A phenylalanine on one helix of the target, an OmpH family outer membrane protein from Veillonella, lay in a patch of nonpolar side chains bordered by polar and charged ones. An 87-residue minibinder with three helices was modelled against this site. Every structure and every effect on binding described here came from computation, not experiment.

Target sequence: MNKKMMRTIAISMMLVTSVGFLAGCGSTQQVGYVDVAKIASDTTKGQEIDKNLQAKNQELMQKLQQVAAAGDEAATAQVQQASEQEFYNYRVAQNKEFKTAVENATAEIAKEKKLDVVFQKAAVVNGGLDVTDDVINKLGKAATTSTDTATTAATK

Starting binder: MSKKSKKQKKQEKKLKKKQEKEQEKFMKKFMKIAEEFQKAYEKGSPEAEKLLEKLEKALMKMPPNANFEISFEAQSAYEEYKEALKQ

Structure prediction before any mutation:
């Protein structure tokens, strides 16, 4: 229970901070929620970013293999560490792009449905309007998804 | 259909299982450090800055094939913790 709530709290802190400012919170609250894991798995944007990360990783792995073939262990270790940093920076940029897209779409949906704040689903104990499908439709619903990957991550 | 296709499917299934275990190991480690960060931050302890560094190092060691949902959640939590320490 505590581990599940800890993971949930980390995710909800991010989404509440961003969407709460966009929703223009007042004293009377109309509350919505989103399932960000489903948005990531079921949108063309989320799948595009996943593909970009896979392609970048493959690029860096190929570069490392070429350096390793030269047999210089110190040079290989330096390139590996540089590749880890480069991939990390690339993932940070890709995450920011996804976060911005989700925040913008969620803010539009919150305005349309007159919501004061939108939480991540895991942060909501009871009540609130589920706007996950509205956000997915705004971002572009994916035709074929690998939902097993996202679902497995969410349940573990 | 060739024998390589059948062998390739077996190797892909084994690799997928390995990747899932590495991802789970990452998540357990990250969540433990995040819990310790939250406790230190709530107390105003200077340990929180050291724990934030541990979180960043864990993110840099995240399996590159980790599911995007997991990487997005972990990175987002780290950045919120980092912003919280700036006040």
């Amino acid at each position: 229970m505590n581990k599940k709530m800890m993971r949930t709290i980390a995710i909800s802190m991010m989404l509440v901070t961003s969407v709460g400012f966009l929703a223009g919170c007042g004293s009377t609250q109309q509350v919505g929620y989103v399932d960000v894991a489903k948005i990531a798995s079921d949108t063309t944007k989320g799948q595009e970013i996943d593909k970009n990360l896979q392609a970048k990783n493959q690029e860096l792995m190929q570069k490392l293999q070429q350096v390793a073939a030269a047999g210089d262990e110190a040079a290989t270790a330096q390139v590996q560490q540089a590749s880890e940093q480069e991939f990390y920076n690339y993932r940070v940029a890709q995450n920011k792009e996804f976060k911005t897209a989700v925040e913008n779409a969620t803010a539009e949906i919150a305005k349309e449905k007159k919501l004061d704040v939108v939480f991540q689903k895991a942060a909501v104990v009871n009540g609130g309007l589920d706007v996950t499908d509205d956000v997915i439709n705004k971002l572009g619903k994916a035709a074929t998804t690998s939902t097993d990957t996202a679902t497995t991550a969410a349940t573990k | 259909m060739s024998k390589k296709s059948k062998k390739q499917k077996k190797q892909e299934k084994k690799l997928k299982k390995k990747q899932e275990k590495e991802q789970e190991k990452f998540m357990k480690k990250f969540m433990k450090i995040a819990e310790e960060f939250q406790k230190a931050y709530e107390k105003g302890s200077p340990e929180a800055e050291k724990l934030l560094e541990k979180l960043e190092k864990a993110l840099m060691k995240m399996p590159p094939n980790a599911n995007f949902e997991i990487s997005f959640e972990a990175q987002s939590a780290y950045e919120e913790y980092k912003e919280a320490l700036k006040q």

That phenylalanine was target F98, and the binder's F68 and F72, both in helix 3, rested against it. Binder helix 2 met target E84, Y88 and R91. Each mutant was made from and compared with the baseline, the best design up to that point.

The first mutant combined P64->E, in the loop before helix 3, with E73->D, E80->T and Y81->K within that helix. Computed binding fell steeply. P64 had lain against target N57 and F87, and E80 against target M13, while E73 and Y81 had only grazed the target. The mutant could not be placed with confidence. Losing the rigid proline may have loosened the loop, but no swap could be singled out.

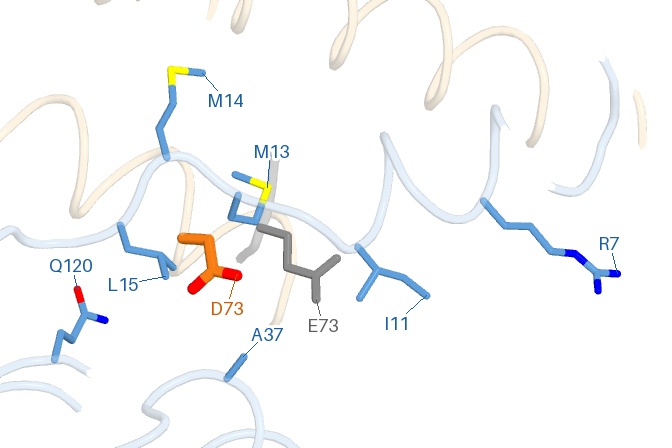
E73->D near target R7, M13 and A37, with the old side chain in gray, the new one in orange and target residues in blue. Here and below, any dashes link polar atoms that lie close in one sampled model; only those that persist from model to model count as bonds in the text.

The swap E36->K, in helix 1, lowered predicted affinity. Neither side chain held a steady contact with the target, so the interface did not explain the loss. Reversing a charge in an already lysine-rich helix may have acted indirectly.

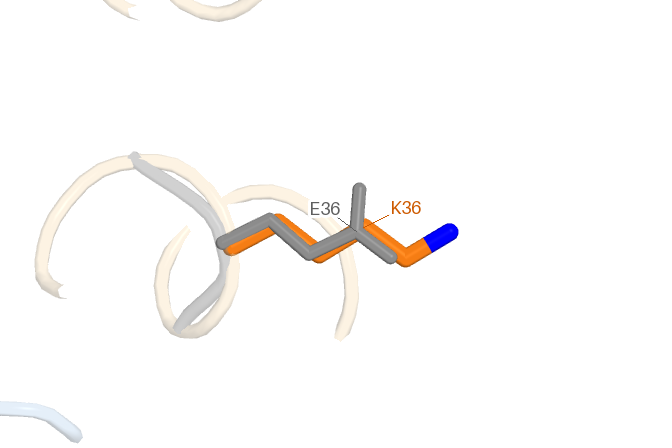
E36->K, with the old binder overlaid on the new pose and no target residue near enough to draw.

With S71->D in helix 3, computed binding went down sharply. The serine had brushed target R91 and N95, and the aspartate left no reliable pose. A nearby arginine might seem to invite an acid, but this spot probably had too little room or water for a carboxylate.

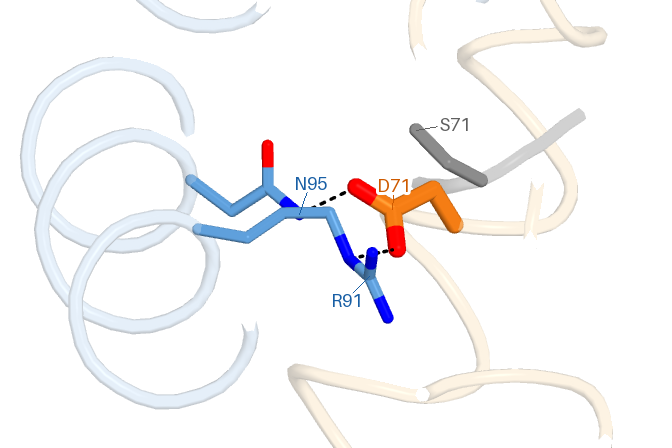
S71->D beside target R91 and N95.

E35->F in helix 1, together with F72->Y, E73->D and E80->D in helix 3, gave a much lower predicted affinity. The binder shifted, although Y72 kept the phenylalanine's partners, target V36, N95, F98 and K99. Position 35 stayed out of contact, D73 lost a faint touch on target R7, and D80 traded target M13 for a salt bridge to target K99. The new ion pair evidently did not offset the cost, whose source remained unclear.

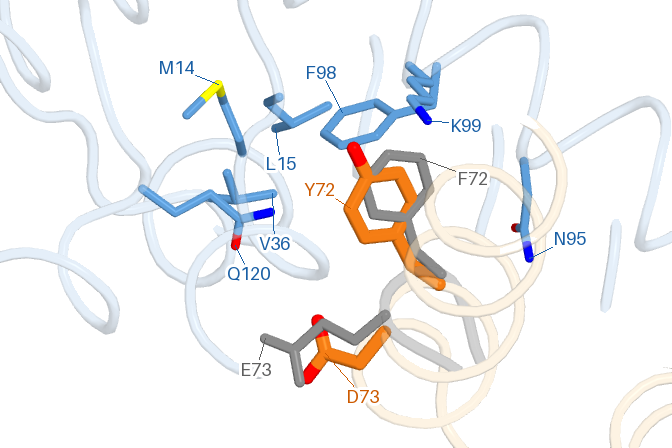
F72->Y and E73->D, with target V36, N95, F98 and K99.

Another mutant carried M31->D in helix 1, N65->H in the loop, and E73->L and S76->N in helix 3. Computed binding went up. In a shifted pose, L73 nestled against target I9 and M13, nonpolar partners well suited to leucine. The other positions had lacked steady contacts, but N76 now hydrogen-bonded to target K99, D31 met target T8 and H65 grazed target N57. Binder Y81 also settled on target S12. The credit belonged to the group, and all four swaps entered the baseline.

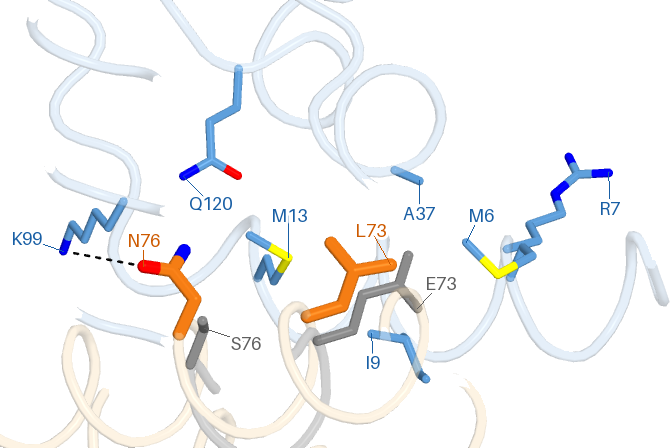
E73->L and S76->N, with target I9, M13 and K99.

F37->Y, in helix 1, left predicted affinity about where it was. The phenylalanine had leaned on target L15 and the tyrosine did not, which suggested that this contact contributed little. The baseline kept F37.

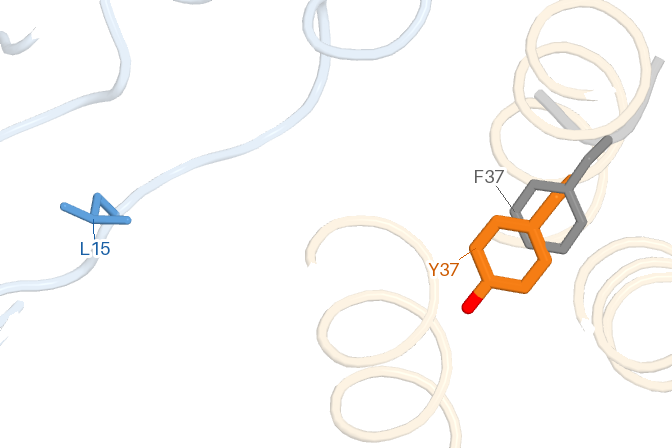
F37->Y near target L15.

When F37->Y was joined by F68->I, F72->Y and E80->M in helix 3, computed binding dropped. F68 had spanned target A40, G46, I49, D50, L53 and F98, whereas the smaller isoleucine no longer reached G46, I49 or L53. Both Y72 and the unchanged binder Q75 lost target N95, and position 80 went from resting on target V16 to skimming target M14. Since F37->Y alone had been neutral, the helix 3 swaps were the likelier cause, perhaps through a poorly filled pocket around position 68.

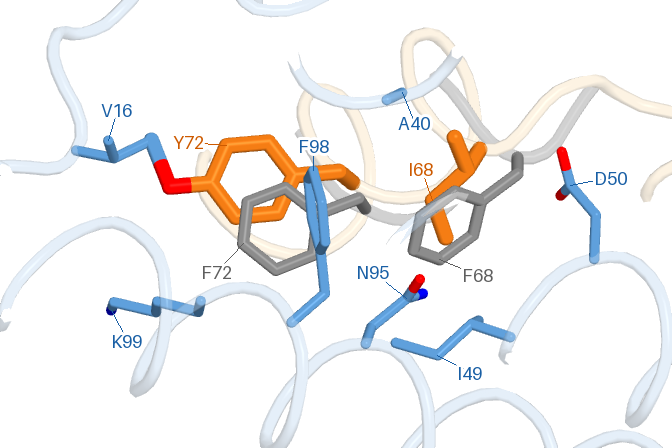
F68->I and F72->Y, with target A40, I49, D50, N95 and F98.

Predicted affinity was lower for the combination of E24->V in helix 1, L59->M in helix 2, A66->G in the loop and Y81->V in helix 3. Position 24 remained away from the target, and M59 preserved the backbone hydrogen bond to target R91. G66 lost a light touch on target D50. V81 gave up the tyrosine's packing on target S12 and L15 and its hydrogen bond to the S12 backbone. The pose moved, and binder N76 parted from target K99, so several explanations were possible.

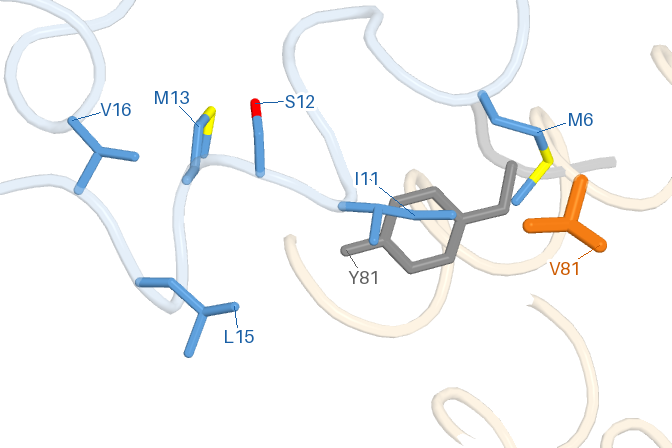
Y81->V, with target S12 and L15.

Y81->M on its own made no appreciable difference to computed binding. Methionine also lost the contacts with target S12 and L15, but it found target V16 instead. The tyrosine's hydrogen bond therefore seemed dispensable, at least when other packing replaced it. The baseline was unchanged.

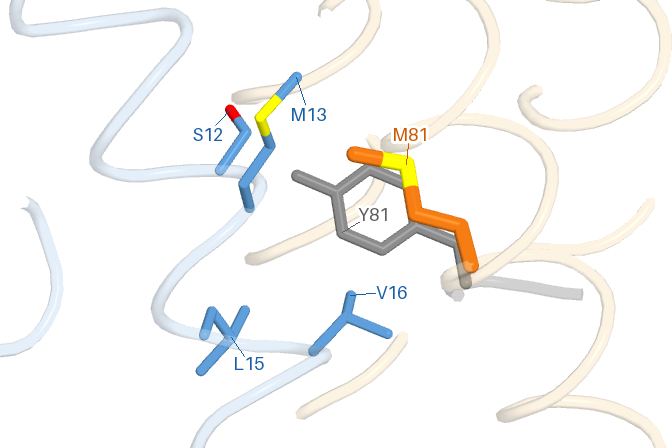
Y81->M, with target S12, L15 and V16.

After the swap Q75->T in helix 3, computed binding went down. Glutamine had packed against target N95. Threonine kept that contact, added a hydrogen bond to it and also met target V92, but the binder shifted and its Y81 left target S12. Local gains may have come at the expense of the overall fit, and a beta-branched residue also suits a helix less well.

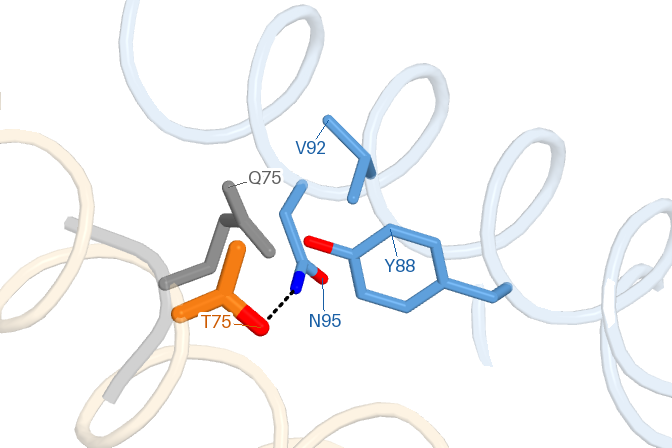
Q75->T, with target Y88, V92 and N95.

E56->I, in helix 2, made predicted affinity far lower. The glutamate had only skirted target Y88, and with isoleucine no dependable pose emerged. So faint a contact hardly explained the loss. The glutamate may have supported the binder's own helix or its charge balance.

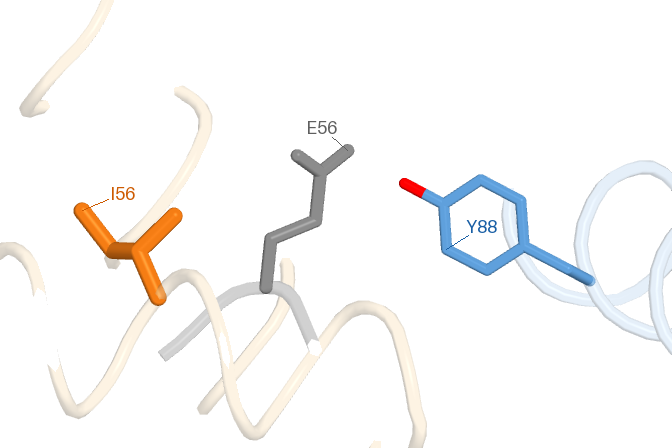
E56->I beside target Y88.

Computed binding declined with F37->L in helix 1, M62->Q and A66->R in the loop, and A84->S in helix 3. Q62 replaced methionine's packing on target R91 with a hydrogen bond, and binder F68 gained a backbone hydrogen bond to target D50. R66, like alanine, merely grazed D50, and S84 stayed clear of the target. Meanwhile binder L37, N76 and Y81 were left without target L15, K99 and S12, respectively. The new polar bonds apparently did not repay these losses.

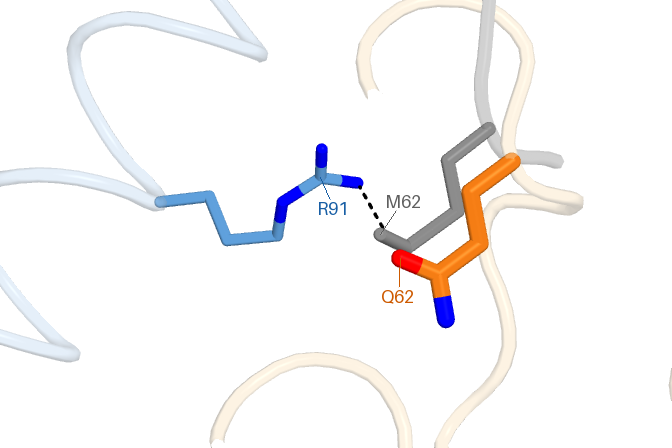
M62->Q beside target R91.

Q38->E in helix 1, M60->I in helix 2, and A66->T and N67->T in the loop together gave a higher predicted affinity. I60 kept methionine's contact with target Y88 and added target E84, while binder E56 now lay against Y88 too. The light touch on target D50 passed from position 66 to 67. E38 lost glutamine's hydrogen bond to the backbone of target I11 and its packing on target L15, and binder N76 and Y81 let go of target K99 and S12. Closer packing around the Y88 ring may have outweighed those losses, though no swap was tested alone. This mutant became the baseline.

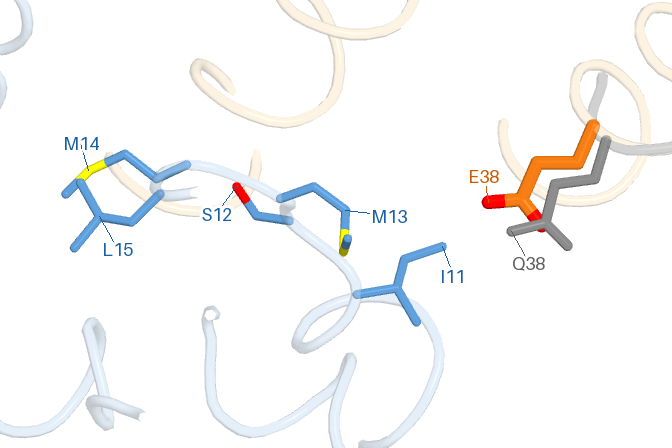
Q38->E, with target I11 and L15.

A77->T, in helix 3, left computed binding essentially level. Alanine had brushed target S12, whereas threonine rested on target T8, and binder N76 gained a hydrogen bond to target N95. These additions brought no clear benefit, and A77 was retained.

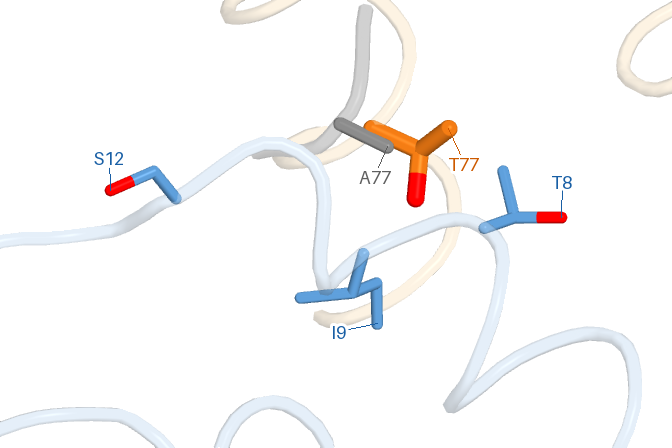
A77->T, with target T8, I9 and S12.

With E69->A, also in helix 3, computed binding rose. Both side chains packed on target A37, but alanine did so without holding a charge against a nonpolar methyl group. Binder N76 also gained packing on target M13 and a hydrogen bond to target N95. The small, helix-favoring residue probably let helix 3 sit more comfortably, and it was carried into the baseline.

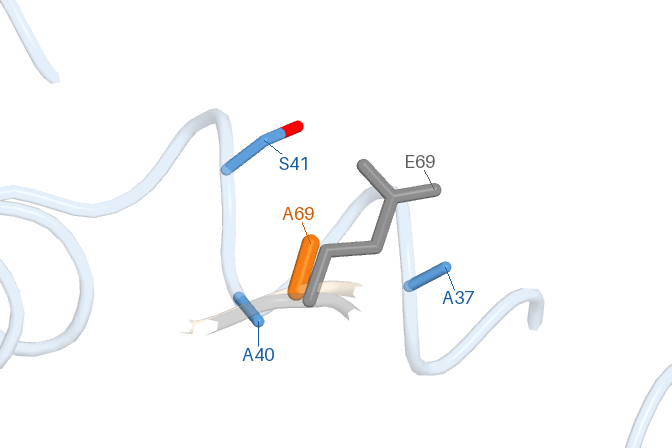
E69->A, with target A37, A40 and S41.

A mutant with D31->M in helix 1 and F68->S, A69->I and Y81->F in helix 3 had much lower predicted affinity. Serine hydrogen-bonded to target D50 but abandoned all the packing of the F68 ring. The other swaps added contacts: M31 with target T8 and I9, I69 with target V36, and F81 with target S12. The pose moved, separating binder Q75 and N76 from target N95 and breaking binder L59's backbone bond to target R91. The emptied pocket was the most plausible cause, although F68->S was not isolated.

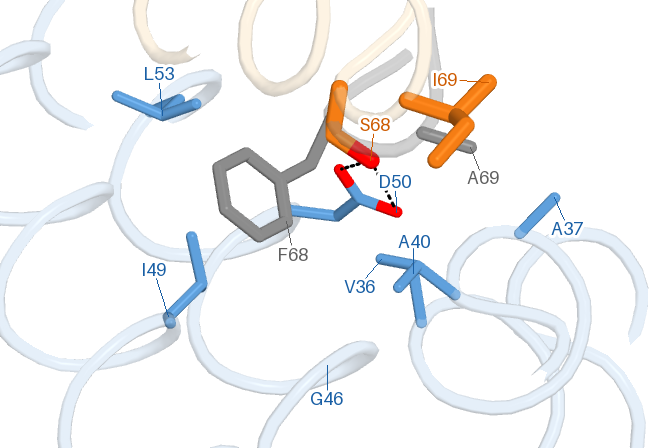
F68->S and A69->I, with target V36, A37, A40, I49, D50 and L53.

The loop swap P64->I sent computed binding down a long way. Isoleucine touched target N57 as proline had, yet the binder shifted. Its E80 lost target M13, its N76 switched from target N95 to K99, and its D31 picked up target T8. Proline's value therefore seemed to lie in constraining the loop that positions helix 3, a reading consistent with the earlier mutant containing P64->E.

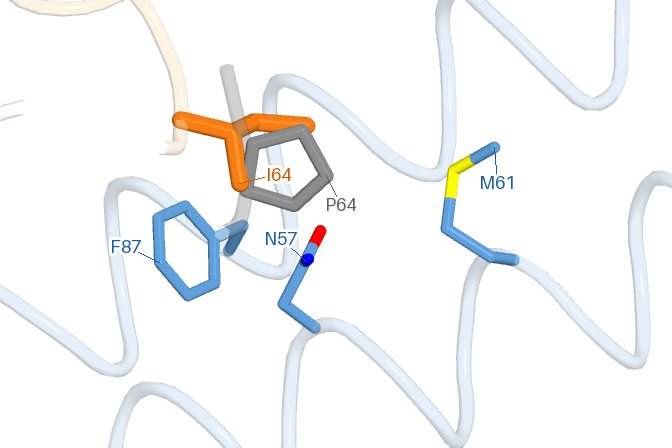
P64->I, with target N57 and F87.

For M1->S, at the binder's N terminus, predicted affinity was about the same. Neither residue engaged the target. The pose shifted and binder N76 lost target M13 without evident cost, and the swap was not adopted.

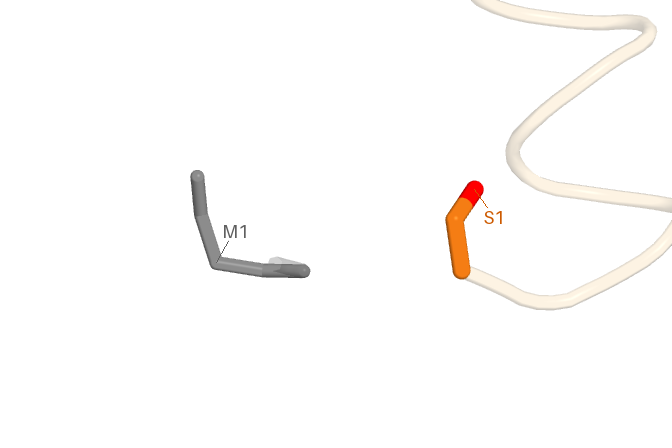
M1->S, with the old binder overlaid on the new pose and no target residue near enough to draw.

The best design overall was thus the baseline established by E69->A, which also carried M31->D, Q38->E, M60->I, N65->H, A66->T, N67->T, E73->L and S76->N. Its interface was modelled with confidence, and its predicted affinity was far higher than that of the starting binder.

Final binder: MSKKSKKQKKQEKKLKKKQEKEQEKFMKKFDKIAEEFEKAYEKGSPEAEKLLEKLEKALIKMPPHTTFAISFLAQNAYEEYKEALKQ

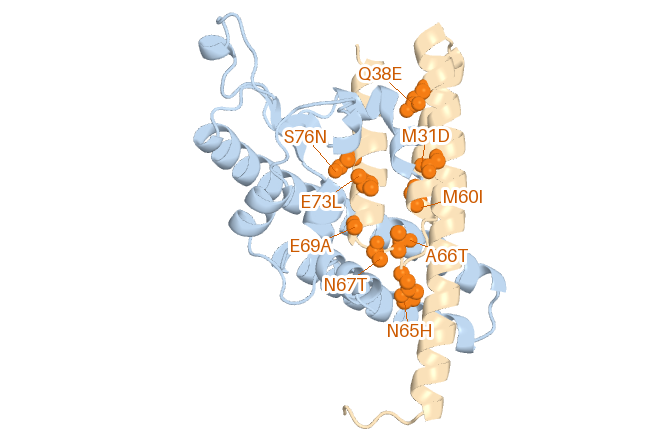
The final complex, with the target in pale blue, the binder in pale orange and side chains that differ from the start as orange spheres.

For this target, the predictions favored an interface built on helix 3. Binder F68 filled the pocket lined by target A40, G46, I49, L53 and F98, and binder F72 covered target V36, N95, F98 and K99. Every mutant that replaced either ring fared worse, though always with other swaps present. Around them, the favored binder residues were a small alanine at 69 and a nonpolar leucine at 73, both finally facing target A37, with the amides Q75 and N76 at target N95. On helix 2, binder E56, L59 and I60 gathered around target Y88, K61 formed a salt bridge with target E84, and the L59 backbone bonded to target R91. The following loop was best left with its rigid P64.

The predictions argued against aspartate at binder position 71, threonine at 75, isoleucine at 56 or 64, and lysine at 36, while positions 1, 37, 77 and 81 tolerated some change. An extra hydrogen bond or salt bridge was not enough in itself to raise computed binding, and the favored designs kept the aromatic packing and the loop proline intact.